The target is a DUF86 domain-containing protein from Lunatimonas: MKKFNDRESLAAVSALLVAVQRSIQYVRENSMEDFFQNEMLREAIFYQLFVISEKIGSVDRFFLDRYDYPWYQLTSFRKLMFNEKFDIRLEAVWQMIEKDFPNLEKTLLLMKSKEFPNRVS

The starting nanobody, numbered sequentially along its chain: EVQLLESGGGLVQPGGSLRLSCAASGRTVSDYSMAWFRQAPGKERELVSEILRGIPLGYADSVKGRFTISRDNSKNTLYLQMNSLKPEDTAVYYCNAARYPNKRIHHYWGQGTLVTVSS

Computed backbone of the complex, before any changes:
Amino acid sequence: MKKFNDRESLAAVSALLVAVQRSIQYVRENSMEDFFQNEMLREAIFYQLFVISEKIGSVDRFFLDRYDYPWYQLTSFRKLMFNEKFDIRLEAVWQMIEKDFPNLEKTLLLMKSKEFPNRVS
Amino acid sequence: EVQLLESGGGLVQPGGSLRLSCAASGRTVSDYSMAWFRQAPGKERELVSEILRGIPLGYADSVKGRFTISRDNSKNTLYLQMNSLKPEDTAVYYCNAARYPNKRIHHYWGQGTLVTVSS
């Protein structure tokens, strides 16, 4: 059997999963109005989105290609957050976490269990 | 393979409105990230608005409050409603769709539709 460079991809998938789960928790424990009015909550959520946009690039395409998820969308937030001429909609950020991230979590959990059932040295 | 065809451009006076359409063919794009870009003569192409799974992600500062992005998945079509048009909105408007289904990101661009805002 051929060994892949699984350690880097597993670390990235694990970091992605933690950031996605934290984002879901923040939305579950707060309201959209809290998000609009609470700078600390906004910074916490945007930090998780930044982590997600960074770590997706560290997952080997071999694993990403096996799951039908729009992975490209995860890189958009970093680009949009740092575009000084673009006004990202806070409502869109909240809705994405509410409506999409549960599916992303399920996909990452499935990937982790199916592709990395045990640590491989 | 996806083909994108923009339409709805034309000549309009300041303060007027236009609705751009981008019809996608060859495959359903409901799972794609879609966006409008524009390029004025002598300027770099700029992002106008992006929509993901029916959720508008935002707008360029220069068009906020005046433009609205939307999509109709039943017609496989992306829209840009442009209100209160200004001469600085004059540009070629391009439709973009993107997906990451395999080893490479697939970007699809239309040929563009010209919008001219002139008194």
């Amino acid at each position: 059997m051929k060994k892949f460079n699984d350690r880097e991809s597993l670390a990235a998938v694990s970091a992605l999963l933690v950031a996605v789960q934290r984002s879901i928790q923040y939305v579950r424990e707060n309201s959209m109005e809290d998000f609009f009015q609470n700078e600390m909550l906004r910074e916490a959520i945007f930090y998780q989105l930044f982590v997600i946009s960074e770590k997706i690039g560290s997952v080997d395409r071999f694993f990403l290609d096996r799951y039908d998820y729009p992975w490209y969308q995860l890189t958009s937030f970093r680009k949009l957050m740092f575009n000084e001429k673009f006004d990202i909609r806070l409502e869109a950020v909240w809705q994405m976490i509410e409506k999409d991230f549960p599916n992303l979590e399920k996909t990452l959990l499935l990937m982790k269990s199916k592709e990395f059932p045990n640590r491989v040295s | 393979e996806v083909q994108l065809l923009e339409s709805g451009g034309g000549l309009v006076q300041p303060g007027g409105s236009l609705r751009l359409s981008c019809a996608a063919s060859g495959r359903t794009v409901s799972d794609y990230s879609m966006a409008w870009f524009r390029q004025a003569p002598g300027k770099e192409r700029e992002l106008v608005s992006e929509i993901l799974r029916g959720i508008p992600l935002g707008y360029a500062d220069s068009v906020k409050g005046r433009f609205t992005i939307s999509r109709d998945n039943s017609k496989n079509t992306l829209y840009l409603q442009m209100n209160s048009l200004k001469p600085e909105d004059t540009a070629v408007y391009y439709c973009n769709a993107a997906r990451y289904p395999n080893k490479r990101i697939h970007h699809y661009w239309g040929q563009g539709t010209l919008v001219t805002v002139s008194s």

All structures and binding changes here are computer predictions, not laboratory measurements.

Is a variant with Leu57Ile, Ala98Val and Lys103Tyr predicted to strengthen or weaken binding? The binder's Leu57, in CDR2, rests against target Leu80 and hydrogen-bonds backbone to backbone with Arg89. In CDR3, Ala98 has no steady contact, and Lys103 only grazes target Arg61 and Asp65.

Prediction: Weaken it greatly, leaving no reliable pose. Isoleucine branches next to the backbone and may fit poorly at 57, though any of the replacements could be responsible.

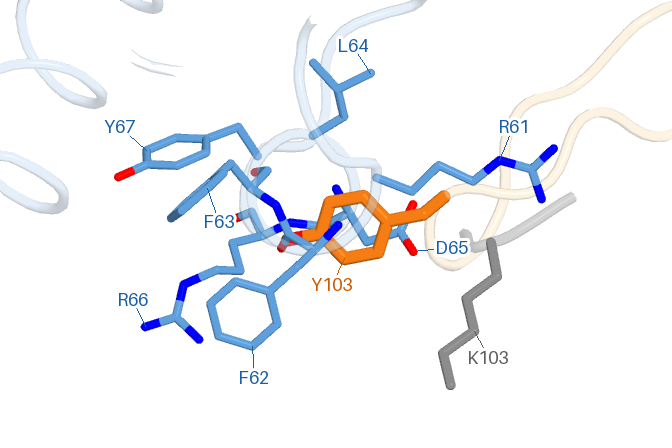
Lys103Tyr overlaid on the baseline pose near target Arg61 and Asp65, with the old side chain gray, the new one orange and target residues blue. In every panel, a dashed line is a polar contact in that particular model; a bond that most other predictions lack is treated as absent in the text.

Is it favourable to combine Asp31His, Pro56Arg and Tyr100Thr? Asp31, in CDR1, has no steady partner. Pro56, in CDR2, lies against target Arg89 and hydrogen-bonds to it through the backbone, while CDR3's Tyr100 leans on target Tyr72.

Prediction: No, unfavourable, and the complex becomes uncertain. Losing proline's rigidity may loosen CDR2, and threonine offers far less surface than tyrosine.

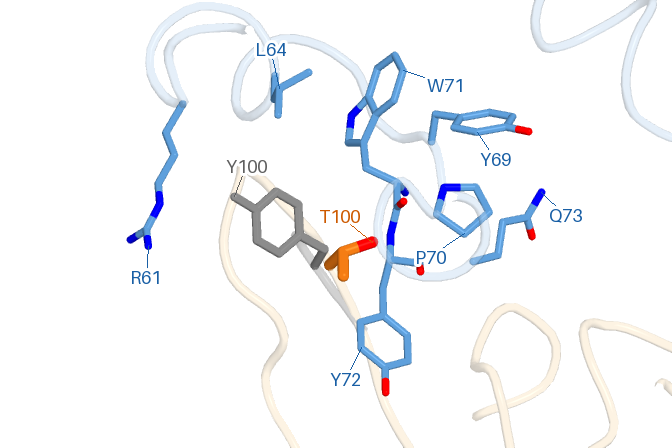
Tyr100Thr overlaid on the baseline pose near target Trp71 and Tyr72.

What happens with Arg53Leu, Leu57Arg and Lys103Arg? CDR2's Arg53 touches target Pro70 and forms a salt bridge with Asp100. Leu57 meets target Leu80, while Lys103 is marginal.

Prediction: Binding gets much weaker, with no dependable placement. Removing a salt bridge and putting a charge beside a hydrophobic target residue are both plausible costs.

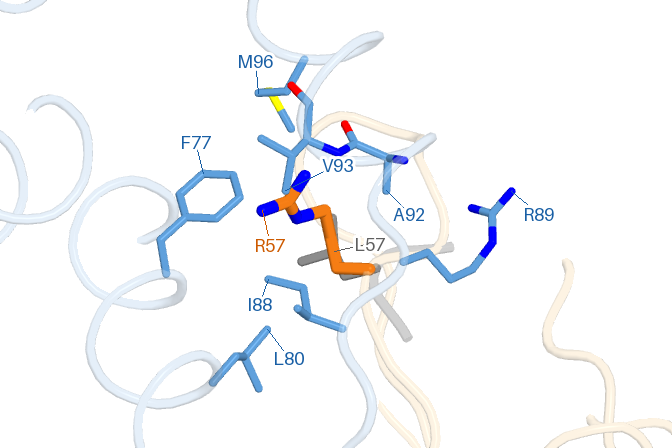
Leu57Arg overlaid on the baseline pose near target Leu80 and Arg89.

Do Ser33Ile and Pro56Ala compromise binding relative to the baseline? CDR1's Ser33 makes no lasting contact, and Pro56 sits against target Arg89.

Prediction: Yes, severely, and no clear pose emerges. Alanine can make the same backbone hydrogen bond, so proline's shape may be what counts. Alternatively, isoleucine may be too bulky at 33.

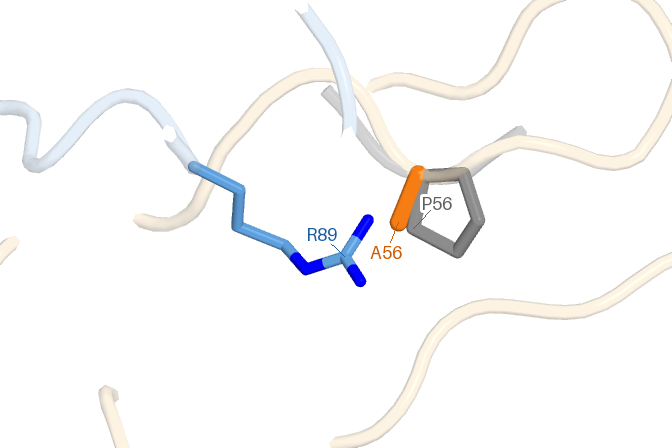
Pro56Ala overlaid on the baseline pose beside target Arg89.

After Ala98Tyr and Tyr100Trp, does the binder hold on more or less tightly? Ala98 has no steady partner, while Tyr100 contacts target Tyr72.

Prediction: Much less tightly, it seems, with its position unresolved. Enlarging two nearby side chains may crowd CDR3.

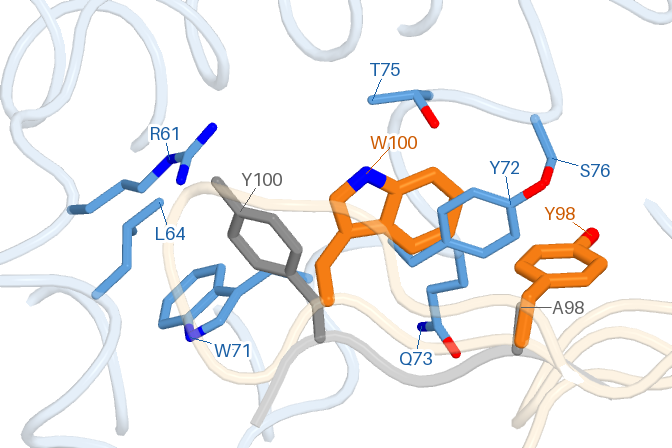
Ala98Tyr and Tyr100Trp overlaid on the baseline pose near target Trp71, Tyr72 and Gln73.

How does a variant with Leu52Gly and Tyr59Phe compare with the baseline? In CDR2, Leu52 nestles against target Gln73 and Met96. Tyr59 lies on target Arg89 and pairs its backbone with that of Asp87.

Prediction: It binds far more weakly and has no convincing pose. Glycine is the likelier culprit, since it removes a whole packing side chain, whereas phenylalanine drops only a hydroxyl.

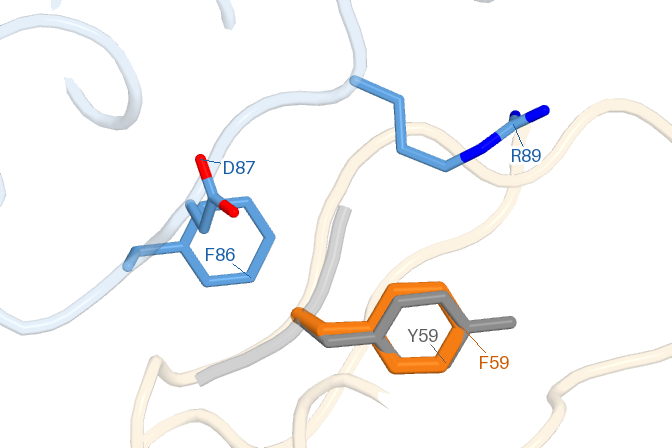
Tyr59Phe overlaid on the baseline pose near target Phe86, Asp87 and Arg89.

Should Asp31Thr, Ser33Ala and Leu52Phe together strengthen or weaken binding? Neither CDR1 residue touches the target steadily, while Leu52 contacts target Gln73 and Met96.

Prediction: Strengthen it greatly, making this the new baseline. Phe52 keeps leucine's partners and also reaches target Pro70 and Asp100. Thr31 meets target Asp68, and Ala33 meets Tyr72 and Gln73. The larger ring probably fills its site better, and removing Asp31's charge may ease the approach to the acidic target Asp68, though the credit cannot be divided.

Elsewhere, binder Glu50 gains a hydrogen bond to target Gln73, Pro101 reaches target Ile56, and Tyr100 moves from target Tyr72 to Arg61. Pro56 stops packing against target Arg89 but keeps its hydrogen bond.

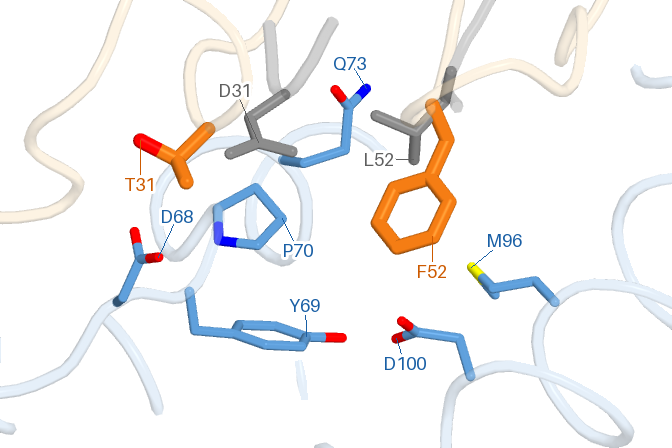
Leu52Phe and Asp31Thr with target Asp68, Pro70, Gln73, Met96 and Asp100.

Would Glu50Gly, Pro56Asn and Arg99His be a favourable change? CDR2's Glu50 hydrogen-bonds to target Gln73 and Ser76, and Pro56 to target Arg89. CDR3's Arg99 shares a backbone hydrogen bond with target Tyr72.

Prediction: No, strongly unfavourable. The binder adopts a different pose, in which Gly50, Asn56 and His99 merely brush target Phe82, Glu54 and Glu39, respectively. The lost hydrogen bonds may have helped set its orientation.

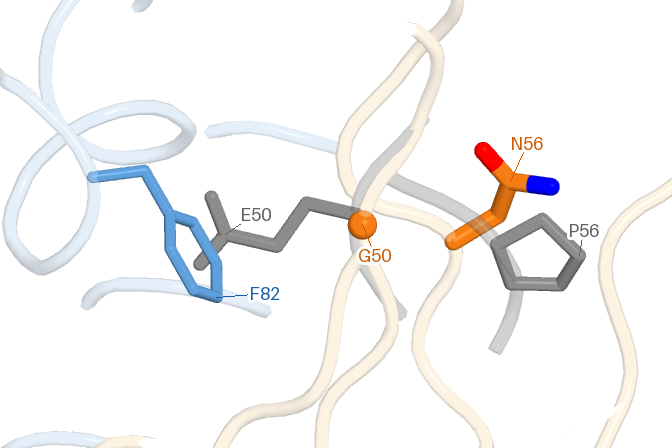
Glu50Gly and Pro56Asn near target Phe82, with the baseline binder overlaid on the variant's pose.

What happens if we go with Val29Ile and Ile105Pro? CDR1's Val29 has no steady contact, and CDR3's Ile105 rests on target Tyr72.

Prediction: Binding improves, and both replacements join the baseline. Ile29 still lacks a partner, Pro105 keeps the contact with target Tyr72, and Phe52 loses touch with target Pro70. These contacts do not explain the gain, although proline might stiffen CDR3 in a useful shape.

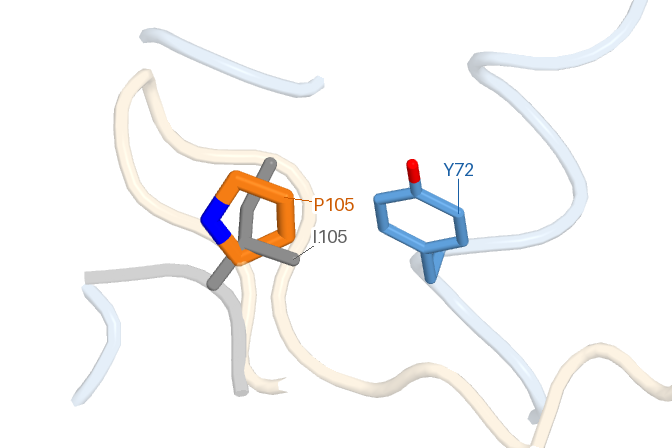
Ile105Pro beside target Tyr72.

Do Ser30Thr and Tyr100Phe compromise binding? CDR1's Ser30 skims target Asp68 and Pro70. Tyr100 now lies against target Arg61 and Asp65, hydrogen-bonding to the latter.

Prediction: No, the variant roughly matches the baseline, which stays. Thr30 remains peripheral, Phe100 contacts target Arg61 and Leu64, and Phe52 picks up target Tyr69. The hydrogen bond to Asp65 appears dispensable, or the new packing offsets its loss.

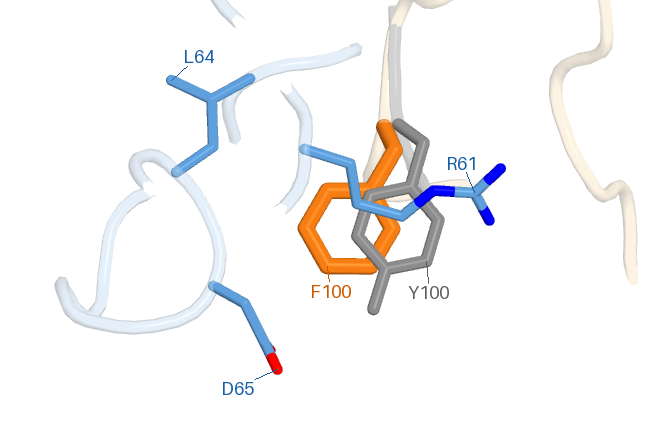
Tyr100Phe with target Arg61, Leu64 and Asp65.

After Pro56Trp and Leu57Met, is the grip tighter or looser? Both original residues hydrogen-bond to target Arg89 through their backbones, and Leu57 also touches target Leu80.

Prediction: Much looser, it seems, with no trustworthy pose. Both new side chains are hydrophobic, so that property alone appears insufficient. This stretch probably needs a particular shape to align its backbone with the target.

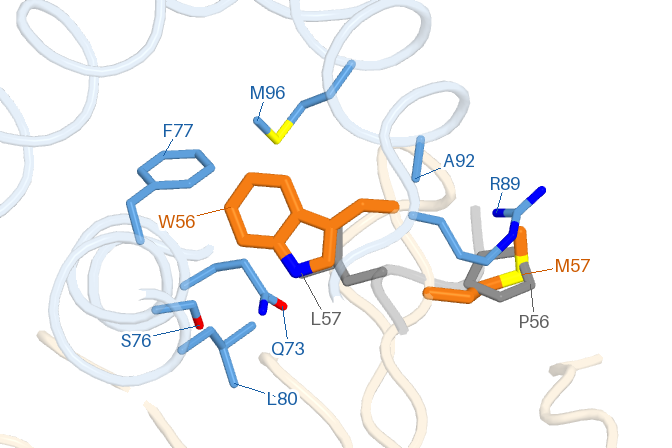
Pro56Trp and Leu57Met overlaid on the baseline pose near target Leu80 and Arg89.

How does the variant with Thr31Tyr and Phe52Ser fare? Thr31 sits against target Asp68 and Tyr69, and Phe52 against Gln73, Met96 and Asp100.

Prediction: It binds far more weakly than the baseline and cannot be placed reliably. Serine, like glycine earlier, probably leaves the space beside target Met96 empty. A bulky tyrosine at 31 may add to the trouble.

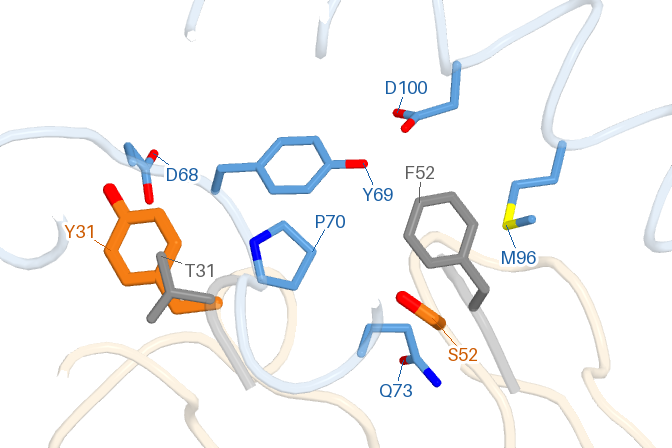
Phe52Ser and Thr31Tyr overlaid on the baseline pose near target Asp68, Tyr69, Gln73 and Met96.

Are Tyr59Phe and Tyr100His expected to strengthen or weaken binding? Tyr59 engages target Asp87 and Arg89, while Tyr100 engages target Arg61 and Asp65.

Prediction: Neither; binding stays about the same, and the baseline is kept. Phe59 preserves the backbone hydrogen bond and the packing, suggesting that the hydroxyl is unnecessary and that Leu52Gly drove the earlier loss. His100 lies against target Arg61 and hydrogen-bonds to both it and Asp65, so another modest ring seems to serve here.

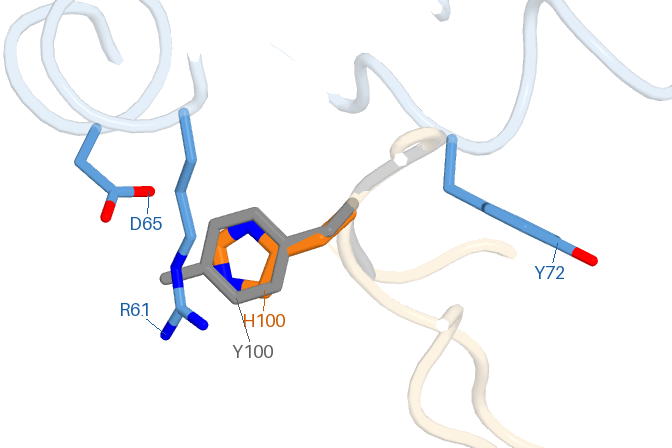
Tyr100His with target Arg61, Asp65 and Tyr72.

Is the pairing of Gly54Asp and Pro101Glu favourable? CDR2's Gly54 has no steady contact, whereas CDR3's Pro101 nestles among target Ile56, Leu64, Trp71 and Tyr72.

Prediction: Yes, favourable, and the variant becomes the baseline. Asp54 has no steady partner either, and Glu101 only grazes target Arg61. However, binder Tyr100 leaves target Asp65 and settles against Trp71 and Tyr72. The backbone of binder Ile51 gains a hydrogen bond to target Gln73, while Ala33 loses contact with target Tyr72. The benefit may be indirect, with tyrosine taking over the hydrophobic patch that proline vacates.

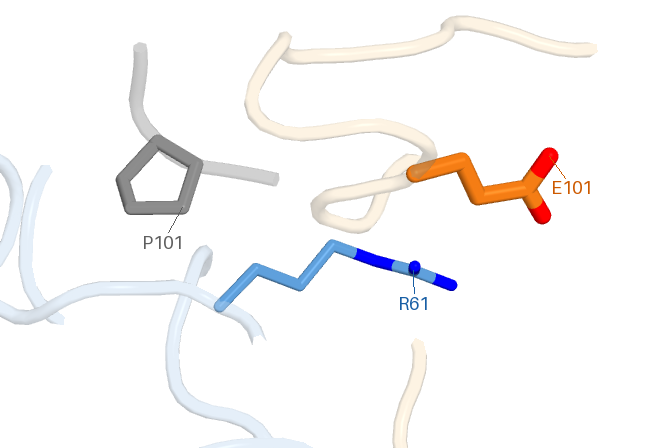
Pro101Glu near target Arg61, with the earlier binder overlaid on the variant's pose.

What happens with Phe52Asn and Arg53Tyr? Phe52 contacts target Gln73, Met96 and Asp100. Arg53 touches target Pro70 and forms a salt bridge with Asp100.

Prediction: Binding gets weaker. Asn52 still reaches target Gln73 and Met96 but not Asp100. Tyr53 rests on target Pro70 and Asp100 without a salt bridge, and Thr31 loses target Tyr69. Reduced hydrophobic bulk and the missing charge pair could each contribute.

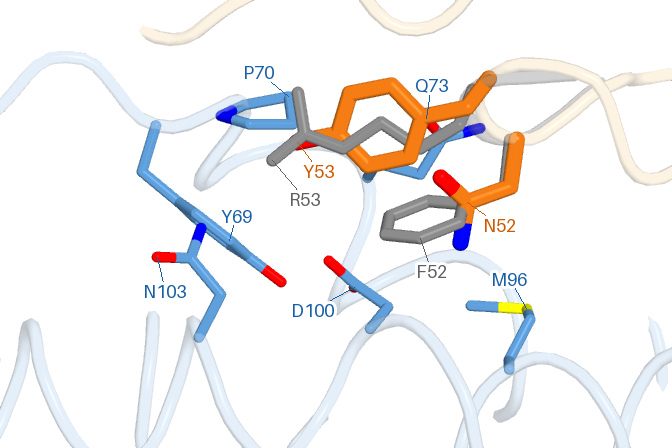
Phe52Asn and Arg53Tyr with target Pro70, Gln73, Met96 and Asp100.

Do Tyr32Gln, Ile55Leu and Pro105Ile compromise binding? CDR1's Tyr32 lightly brushes target Gln73, CDR2's Ile55 fits against target Ala92, Gln95 and Met96, and Pro105 rests on target Tyr72.

Prediction: Yes, severely, and the pose becomes uncertain. Earlier designs had a clear pose with Ile105, so that reversal is unlikely to be the whole explanation. Leucine's different branching may fit poorly at 55, or Tyr32 may support the binder's own loops.

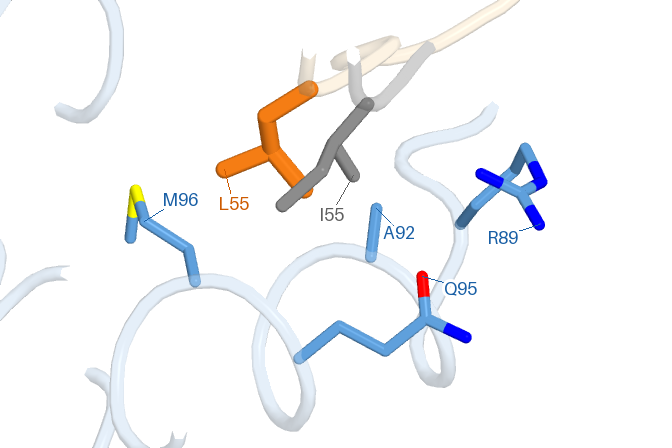
Ile55Leu overlaid on the baseline pose near target Ala92, Gln95 and Met96.

The best design overall carries Val29Ile, Asp31Thr, Ser33Ala, Leu52Phe, Gly54Asp, Pro101Glu and Ile105Pro. Its interface is modelled with confidence, and its predicted binding is far better than that of the starting nanobody.

Its sequence is: EVQLLESGGGLVQPGGSLRLSCAASGRTISTYAMAWFRQAPGKERELVSEIFRDIPLGYADSVKGRFTISRDNSKNTLYLQMNSLKPEDTAVYYCNAARYENKRPHHYWGQGTLVTVSS

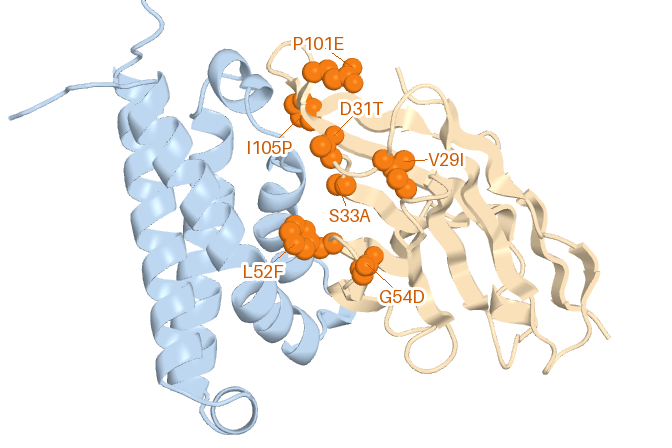
The final complex, with the target pale blue, the binder pale orange and side chains that differ from the start as orange spheres.

So what does this target want? The predictions favour an interface built around CDR2: a large hydrophobic ring at 52 against target Gln73 and Met96, Glu50 hydrogen-bonding to target Gln73 and Ser76, and Arg53 paired with target Asp100. They favour keeping Ile55, Pro56 and Leu57, with tyrosine or phenylalanine at 59, where the binder's backbone pairs with target Arg89 and Asp87. Framework residues Leu47, Asp61 and Lys64 extend this surface over target Lys85, Phe86 and Asp87, though none was varied.

In CDR1, the predictions favour small, uncharged residues at 31 and 33. In CDR3, they favour Ala98 and Pro105 against target Tyr72, and Tyr100 against target Ile56, Trp71 and Tyr72, with glutamate next door at 101. Phenylalanine and histidine are also tolerated at 100, at least alongside Pro101.

The predictions argue against small or polar residues at 52, added bulk at 33 or 98, removing the charge at 50 or 53, and even conservative changes from 55 to 57. Because every variant combines replacements, these preferences for single positions remain inferences.